The nanobody in this run covered a patch of strands and loops on a bacterial DUF3892 domain-containing protein. The patch combined aromatic and aliphatic side chains with a polar rim that reached a neighbouring helix.

Target sequence: MADVQVTCINKPHRDSKHESITHLGGTTWRWPRQDVVDSINAKTNTFYTLVDGKRANVGVVDGPNGQYLRTYADGVWNDNLLALPECSA

Starting nanobody: EVQLVESGGGLVQPGGSLRLSCAASGFTISDYGMAWFRQAPGKEREGVSGIYTSVGLAYYADSVKGRFTISSDNAKNTVYLQMNSLRPEDTAVYYCARAAEGQKYPSFKIEWDYWGKGTLVTVSS

Structure prediction before any mutation:
């Protein structure tokens, strides 16, 4: 339905990996990771990042501790989510 | 004065479609989360669908996913609910609501500070 830019994340520690992202957000929204995963899987919304003017899509990855999120562009995964600032309270 | 006015309800056969509208005044919908709730006779009010109108980000109750679509036209300050494949259990009064300022989560259990008076949807043979 909507194609939404992610501009911030939350994670427990600044060195945390993708698997530890707890929330994704923007100015007006802040969603727990699982709700973003569910939205992508149900095809109700799509999500992307824009880092240095370059778009990367948010995709669902199956990890050993469950599903998590990562970005990809041109068929290649990248770390754009981890480059985003912390969502403010 | 904040007002929410629902319209588009009516009588429809099972399998049919309706489109509800929620015309907002006294505030700009693009600054808020907006949602549809419904209440059937003898039942508690339940969330149906919500939208963060600035970005168009939508969420749905499991019972309506794939059948209902929430949208907004921010230029018209109006929120819509397209209801397809209607079932008798969708019979209810449908209410439009505004999320309190600062609400950001995809949940019907957040604070909702203004409500419309509702529009009746009856799905019956």
């Amino acid at each position: 339905m909507a194609d939404v830019q992610v501009t911030c994340i939350n994670k427990p520690h600044r060195d945390s990996k993708h698997e530890s992202i707890t929330h994704l957000g923007g100015t007006t929204w802040r969603w727990p990771r699982q709700d973003v995963v569910d939205s992508i899987n149900a095809k109700t919304n799509t999500f992307y990042t824009l880092v240095d003017g370059k778009r990367a899509n948010v995709g669902v990855v199956d990890g050993p501790n469950g599903q998590y999120l990562r970005t990809y562009a041109d068929g290649v995964w990248n770390d754009n989510l981890l480059a985003l600032p912390e969502c403010s309270a | 004065e904040v007002q929410l006015v629902e319209s588009g309800g009516g009588l429809v056969q099972p399998g049919g479609s309706l489109r509800l509208s929620c015309a907002a005044s006294g505030f700009t919908i693009s600054d808020y989360g907006m949602a549809w709730f419904r209440q059937a006779p003898g039942k508690e009010r339940e969330g149906v669908s919500g939208i963060y109108t600035s970005v168009g980000l939508a969420y749905y109750a499991d019972s309506v996913k794939g059948r209902f679509t929430i949208s907004s036209d921010n230029a018209k300050n109006t929120v819509y609910l397209q209801m397809n494949s209607l079932r008798p259990e969708d019979t209810a009064v449908y209410y439009c609501a505004r999320a309190a300022e600062g609400q950001k989560y995809p949940s019907f259990k957040i604070e909702w500070d203004y409500w419309g008076k509702g529009t009746l949807v009856t799905v019956s043979s």

Residues are numbered sequentially along each chain, without an antibody numbering scheme. Plausible as they may seem, all structures and binding effects here were computed, not measured.

At the start, the binder's CDR2 set Leu57 among target Val4, Trp29, Trp31, Asn45 and Phe47, while Ser54 hydrogen-bonded to target Thr28. In CDR3, Lys104 ran alongside target residues 27 to 30, Tyr105 leaned on target Arg30, and Pro106 lay against target Trp31, Pro32 and Asp35. Every substitution below was in the binder.

Under Ser54→Asp/Tyr105→Arg, the first candidate, predicted binding was better. Asp54 kept the hydrogen bond to target Thr28 and fitted more closely against it, while Arg105 only grazed target Arg30 and Trp31. Binder Tyr52 gained contact with target Thr28, Trp29 and Trp31, and Pro106 lost target Pro32. Neither substitution could be credited alone, and both entered the running best.

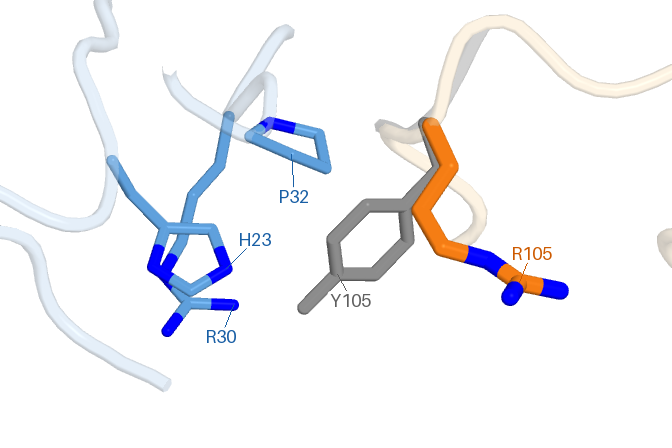
Tyr105→Arg near target His23, Arg30 and Pro32, with the old side chain gray, the new one orange and target residues blue. In every panel, a dashed line is a polar contact in that particular model; the text follows the consensus of the predictions, so the two can differ.

Leu57→Tyr was flagged as probably far looser than the running best. Leucine had nestled in the largely hydrophobic site around target Val4, Trp29, Trp31 and Phe47, but with tyrosine the binder could not be placed reliably. A long, rigid ring with a polar tip may not have fitted there.

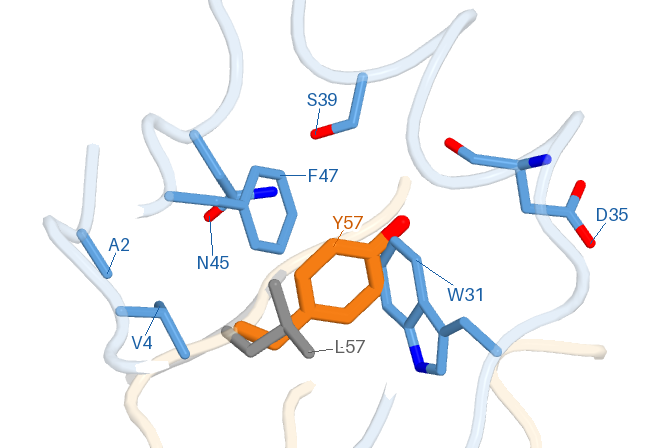
Leu57→Tyr, overlaid on the earlier pose, near target Val4, Trp31, Asn45 and Phe47.

Following Asp54→Gly/Lys109→Ser/Glu111→Lys, the binder was predicted to bind more weakly. Glycine had no side chain to hydrogen-bond with target Thr28, and binder Tyr52 lost target Thr28 and Trp31, although Val55 gained target Trp29. CDR3 positions 109 and 111 made no lasting contact before or after, leaving position 54 the likeliest, though unproven, cause.

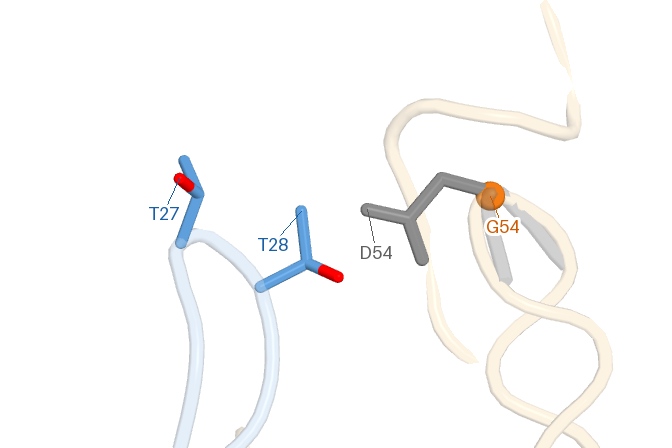
Asp54→Gly beside target Thr27 and Thr28.

Under Ala58→Val, predicted binding was essentially unaffected. This CDR2 residue hydrogen-bonded to target Asn45 through its backbone, which valine did just as alanine had. The running best kept alanine.

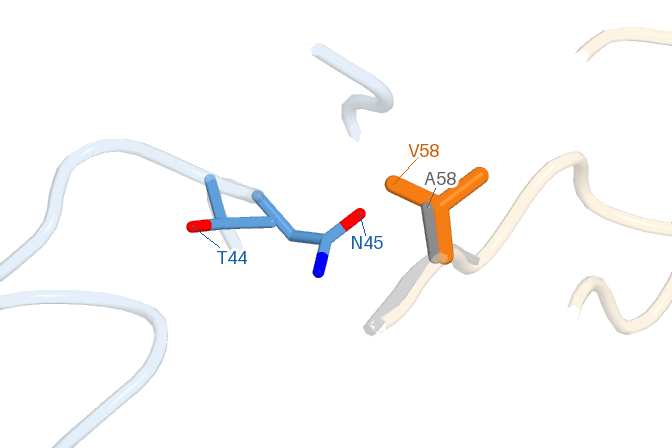
Ala58→Val beside target Thr44 and Asn45.

The candidate Tyr52→Ile/Gly56→Arg/Pro106→Ile was probably far looser than the running best. It replaced the ring against target Thr28, Trp29 and Trp31, a CDR2 glycine skimming target Ala2 and Asn45, and the proline against target Trp31 and Asp35. No dependable binding geometry emerged, and the three effects could not be separated.

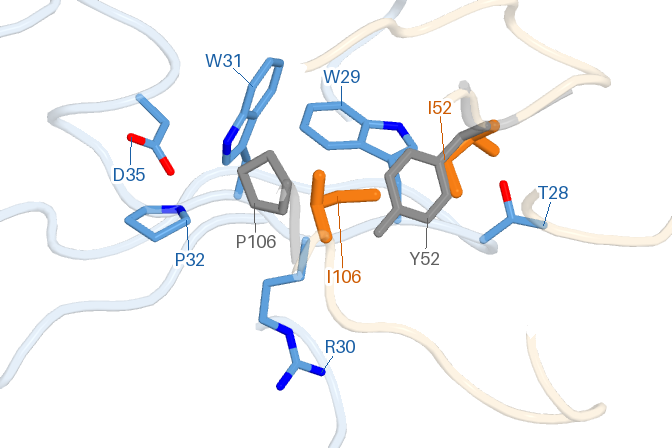
Pro106→Ile and Tyr52→Ile near target Thr28, Trp29, Trp31 and Asp35.

Following Tyr32→Ala/Tyr52→Phe/Arg105→Tyr, the binder was predicted to bind more strongly. Phe52 kept tyrosine's contacts with target Thr28, Trp29 and Trp31, so the hydroxyl appeared dispensable, and a nonpolar ring plausibly suited the two tryptophans. The restored Tyr105 only brushed target Arg30, and position 32 in CDR1 stayed off the interface. These contacts did not reveal the source of the gain. All three substitutions were carried forward.

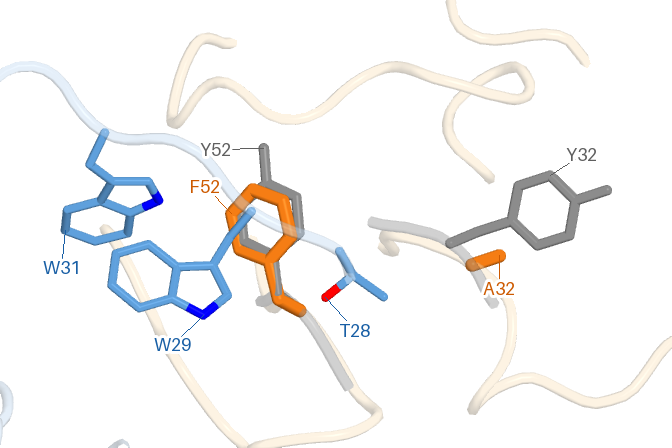
Tyr52→Phe and Tyr32→Ala, shown with target Thr28, Trp29 and Trp31.

Under Leu57→Phe, predicted binding was far worse. Leucine's snug fit between target Val4, Trp29, Trp31 and Phe47 gave way to an uncertain placement of the whole binder. Since phenylalanine lacks tyrosine's hydroxyl, the ring's size or shape seemed the shared difficulty.

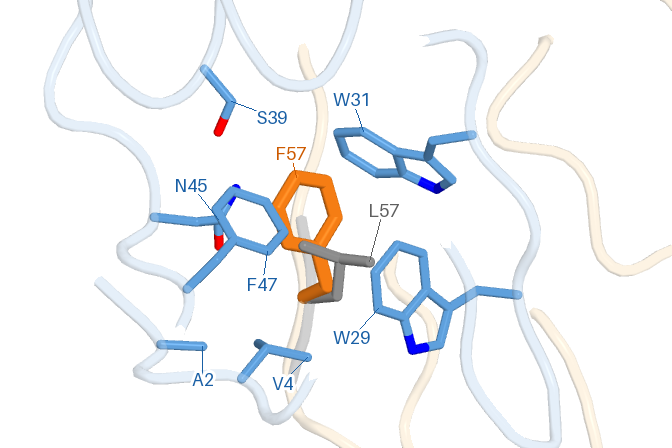
Leu57→Phe, overlaid on the earlier pose, among target Val4, Trp29, Trp31 and Phe47.

Leu57→Phe/Tyr105→Trp was flagged as probably much looser than the running best. The model again failed to settle on an arrangement. Phe57 alone had been enough for that, so little could be learned about tryptophan in place of Tyr105's light contact with target Arg30.

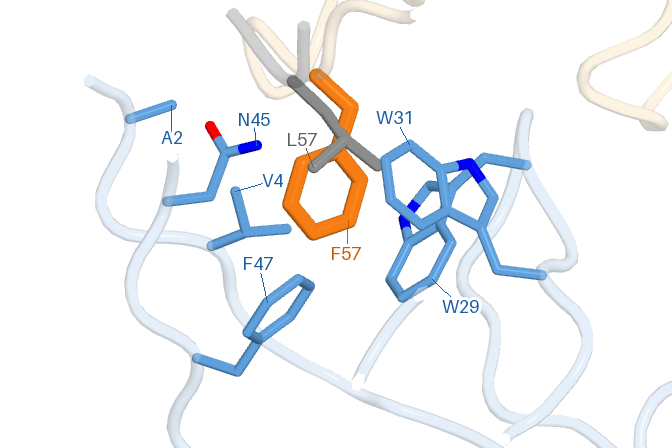
Leu57→Phe near target Val4, Trp29, Trp31 and Phe47.

Following Phe52→Tyr/Asp54→Gly/Tyr105→Thr, the binder was expected to bind far more weakly. Gly54 gave up target Thr28, Tyr52 only grazed target Thr28 and Trp31, and Thr105 made marginal contact with target Arg30 and Trp31. Binder Lys104 also lost its hydrogen bond to the backbone of target Thr27. Both Gly54 candidates had loosened the ring at 52, suggesting that Asp54 helped seat it.

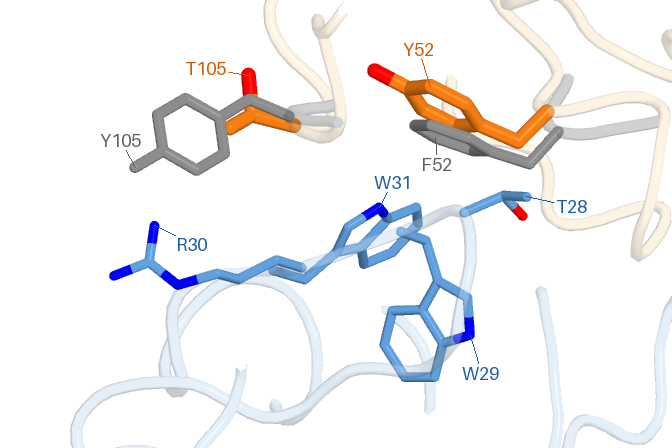
Phe52→Tyr and Tyr105→Thr near target Thr28, Trp29, Arg30 and Trp31.

Under Leu57→Ser, computed binding was far worse, and no trustworthy complex formed. Small, polar serine presumably left unfilled the space leucine had occupied by target Val4, Trp29, Trp31 and Phe47. Together with the aromatic substitutions, this suggested a site selective for both shape and hydrophobicity.

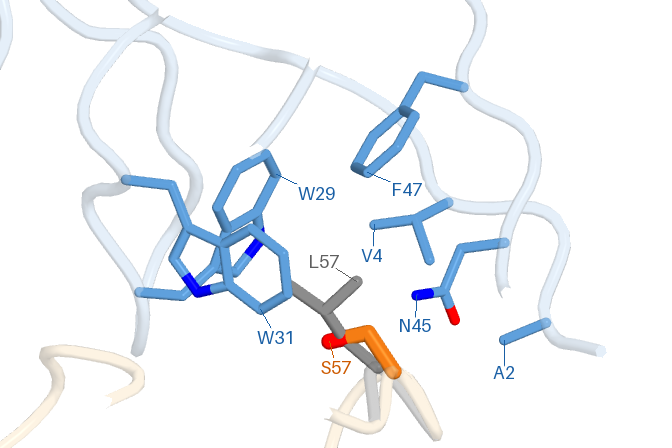
Leu57→Ser, overlaid on the earlier pose, among target Val4, Trp29, Trp31 and Phe47.

Asp54→Asn came out as probably looser than the running best. Asparagine preserved both the hydrogen bond and the close contact with target Thr28, but binder Phe52 lost touch with that threonine. The two side chains are nearly the same size, so aspartate's charged carboxylate may have been the better hydrogen-bond acceptor or held the loop more favorably.

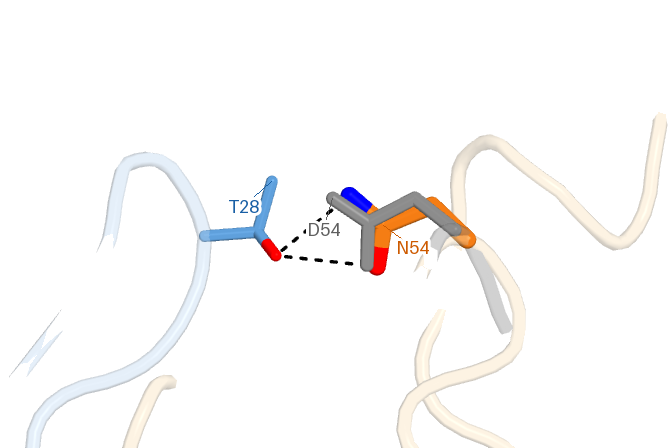
Asp54→Asn beside target Thr28.

Following Pro106→Leu, the binder was predicted to bind much more weakly. Proline had rested against target Trp31 and Asp35, whereas the leucine candidate found no reliable position. Proline restricts the backbone and offers a compact ring to stack on tryptophan, and leucine, though hydrophobic, could supply neither feature.

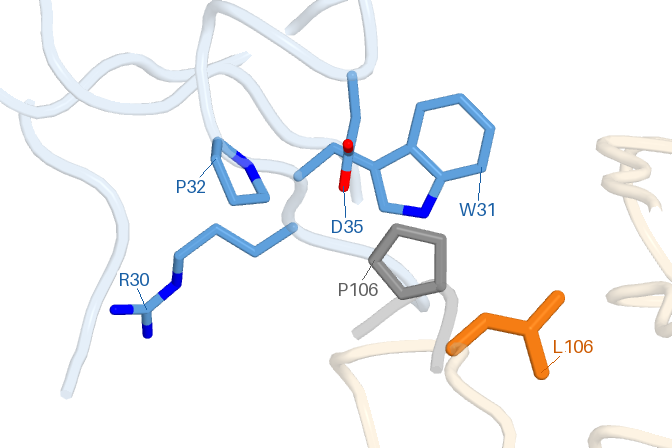
Pro106→Leu near target Arg30, Trp31, Pro32 and Asp35.

Under Gly56→Val/Tyr105→Phe/Pro106→Tyr, predicted binding was far worse. The proline's contacts with target Trp31 and Asp35, and the faint ones at 56 and 105, gave way to an unresolved interface. Losing proline was a plausible cause, although the other substitutions may have contributed.

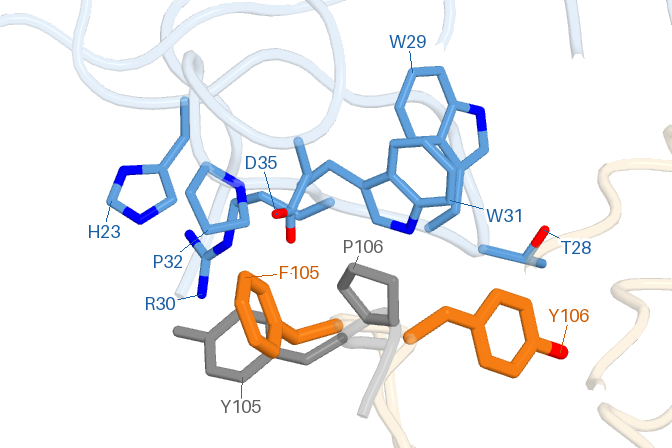
Pro106→Tyr and Tyr105→Phe near target His23, Arg30, Trp31 and Asp35.

Gly33→Asn was flagged as probably tighter than the running best. Neither residue at this CDR1 position touched the target consistently, so direct contacts did not explain the gain. Replacing a flexible glycine might have steadied the neighbouring loops. Asn33 was carried forward.

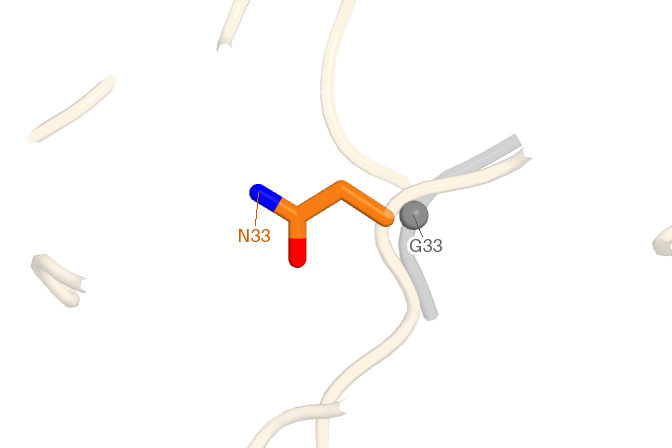
Gly33→Asn, with no target residue close enough to be drawn.

Following Gly56→Lys, the binder was expected to bind about as strongly as before. Lysine, like glycine, only skimmed target Ala2 and Asn45, which suggested room for a long side chain to point into solvent. The running best retained glycine.

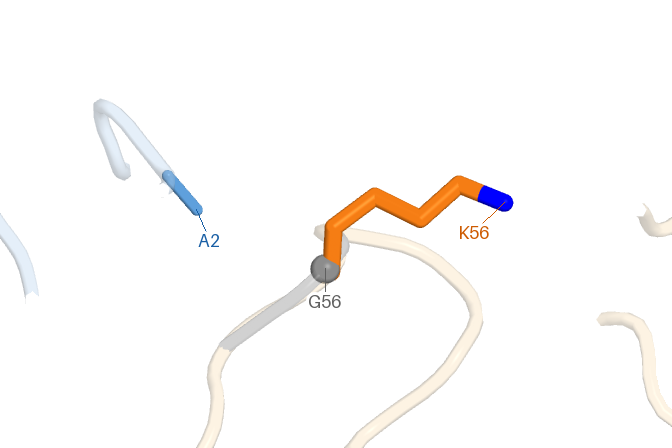
Gly56→Lys near target Ala2.

Under Leu57→Val/Pro106→Ile, modelled binding was far worse, and the binder's placement was uncertain. Both residues that had flanked target Trp31 were replaced by side chains branched close to the backbone. Valine may have been too short to fill leucine's site, but the simultaneous loss of proline left that untested.

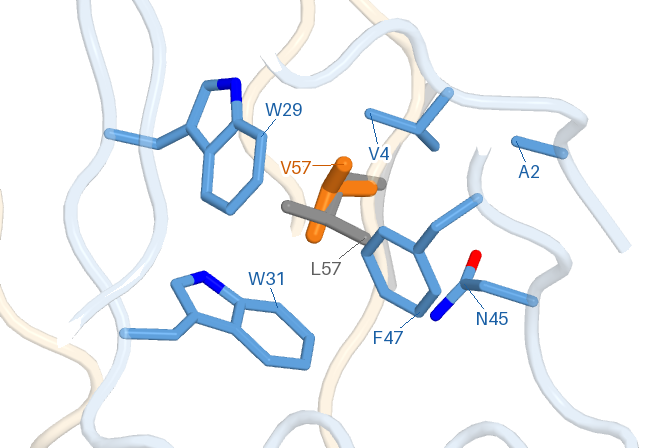
Leu57→Val among target Val4, Trp29, Trp31 and Phe47.

The candidate Phe52→Tyr/Pro106→Lys/Glu111→Thr was probably far looser than the running best. Yet Tyr52 kept the ring's contacts and added a hydrogen bond to target Trp31, while Lys106 kept proline's partners and formed a salt bridge with target Asp35. Position 111 stayed away from the target. The contacts did not account for the result; perhaps the new polar bonds could not repay the cost of shedding water and losing proline's rigidity.

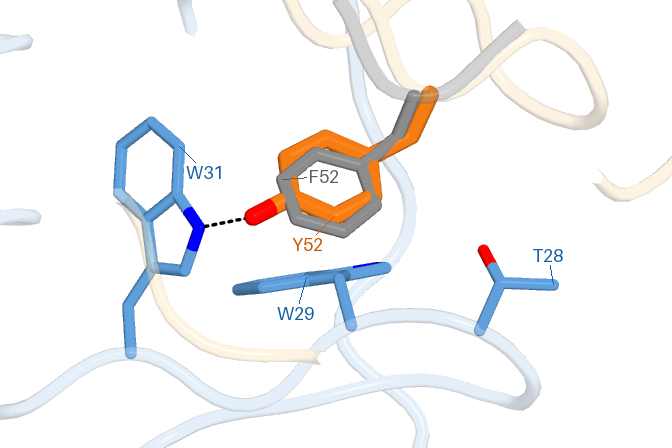
Phe52→Tyr beside target Thr28, Trp29 and Trp31.

Following Ala58→Trp/Tyr105→Gln/Pro106→Leu, the binder was predicted to bind far more weakly. In the running best, Ala58 had held its backbone bond to target Asn45, and Tyr105 had by now come to hydrogen-bond with target His23 and lie against Arg30 and Pro32. The candidate had no convincing bound arrangement, but Leu106 alone had done the same, so the other substitutions could not be judged.

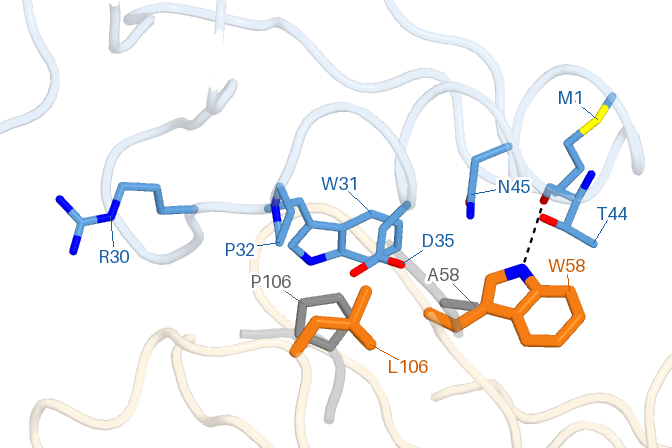
Pro106→Leu and Ala58→Trp near target Trp31, Asp35, Thr44 and Asn45.

The best design overall was the one completed by Gly33→Asn. It differed from the start by Tyr32→Ala/Gly33→Asn/Tyr52→Phe/Ser54→Asp, had a confidently modelled interface, and was predicted to bind far better.

Final nanobody: EVQLVESGGGLVQPGGSLRLSCAASGFTISDANMAWFRQAPGKEREGVSGIFTDVGLAYYADSVKGRFTISSDNAKNTVYLQMNSLRPEDTAVYYCARAAEGQKYPSFKIEWDYWGKGTLVTVSS

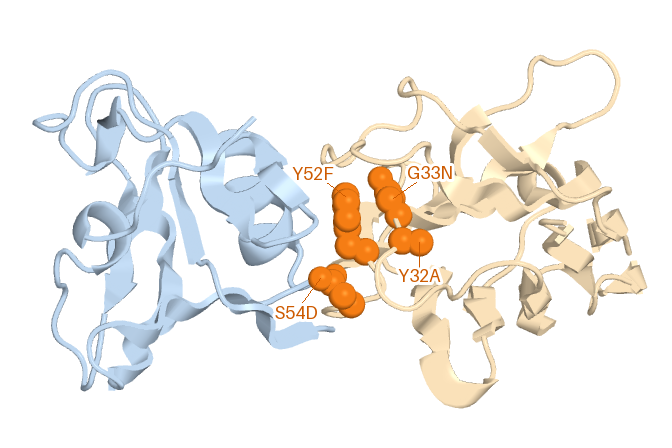
The whole final complex, with the target pale blue, the binder pale orange and side chains that differ from the start as orange spheres.

Against this target, the predictions favored surrounding its Trp29 and Trp31 with well-fitted nonpolar side chains from the binder: leucine at 57, proline at 106 and an aromatic ring at 52, phenylalanine in the best design. At the rim, they favored aspartate at 54 to engage target Thr28. The best design also kept Lys104 bonded to the backbone of target Thr27 and Arg30, and Tyr105 reaching target His23. Binder Val55, Tyr59 and Tyr60 met target Val4, Trp31 and Thr44, respectively, though these three and Lys104 were never varied.

Away from the interface, the predictions preferred asparagine to glycine at binder position 33, and at its edge they tolerated lysine at 56 and valine at 58. They disfavored aromatic rings or serine at 57, glycine or asparagine at 54, and every candidate that gave up Pro106, even one that gained a salt bridge.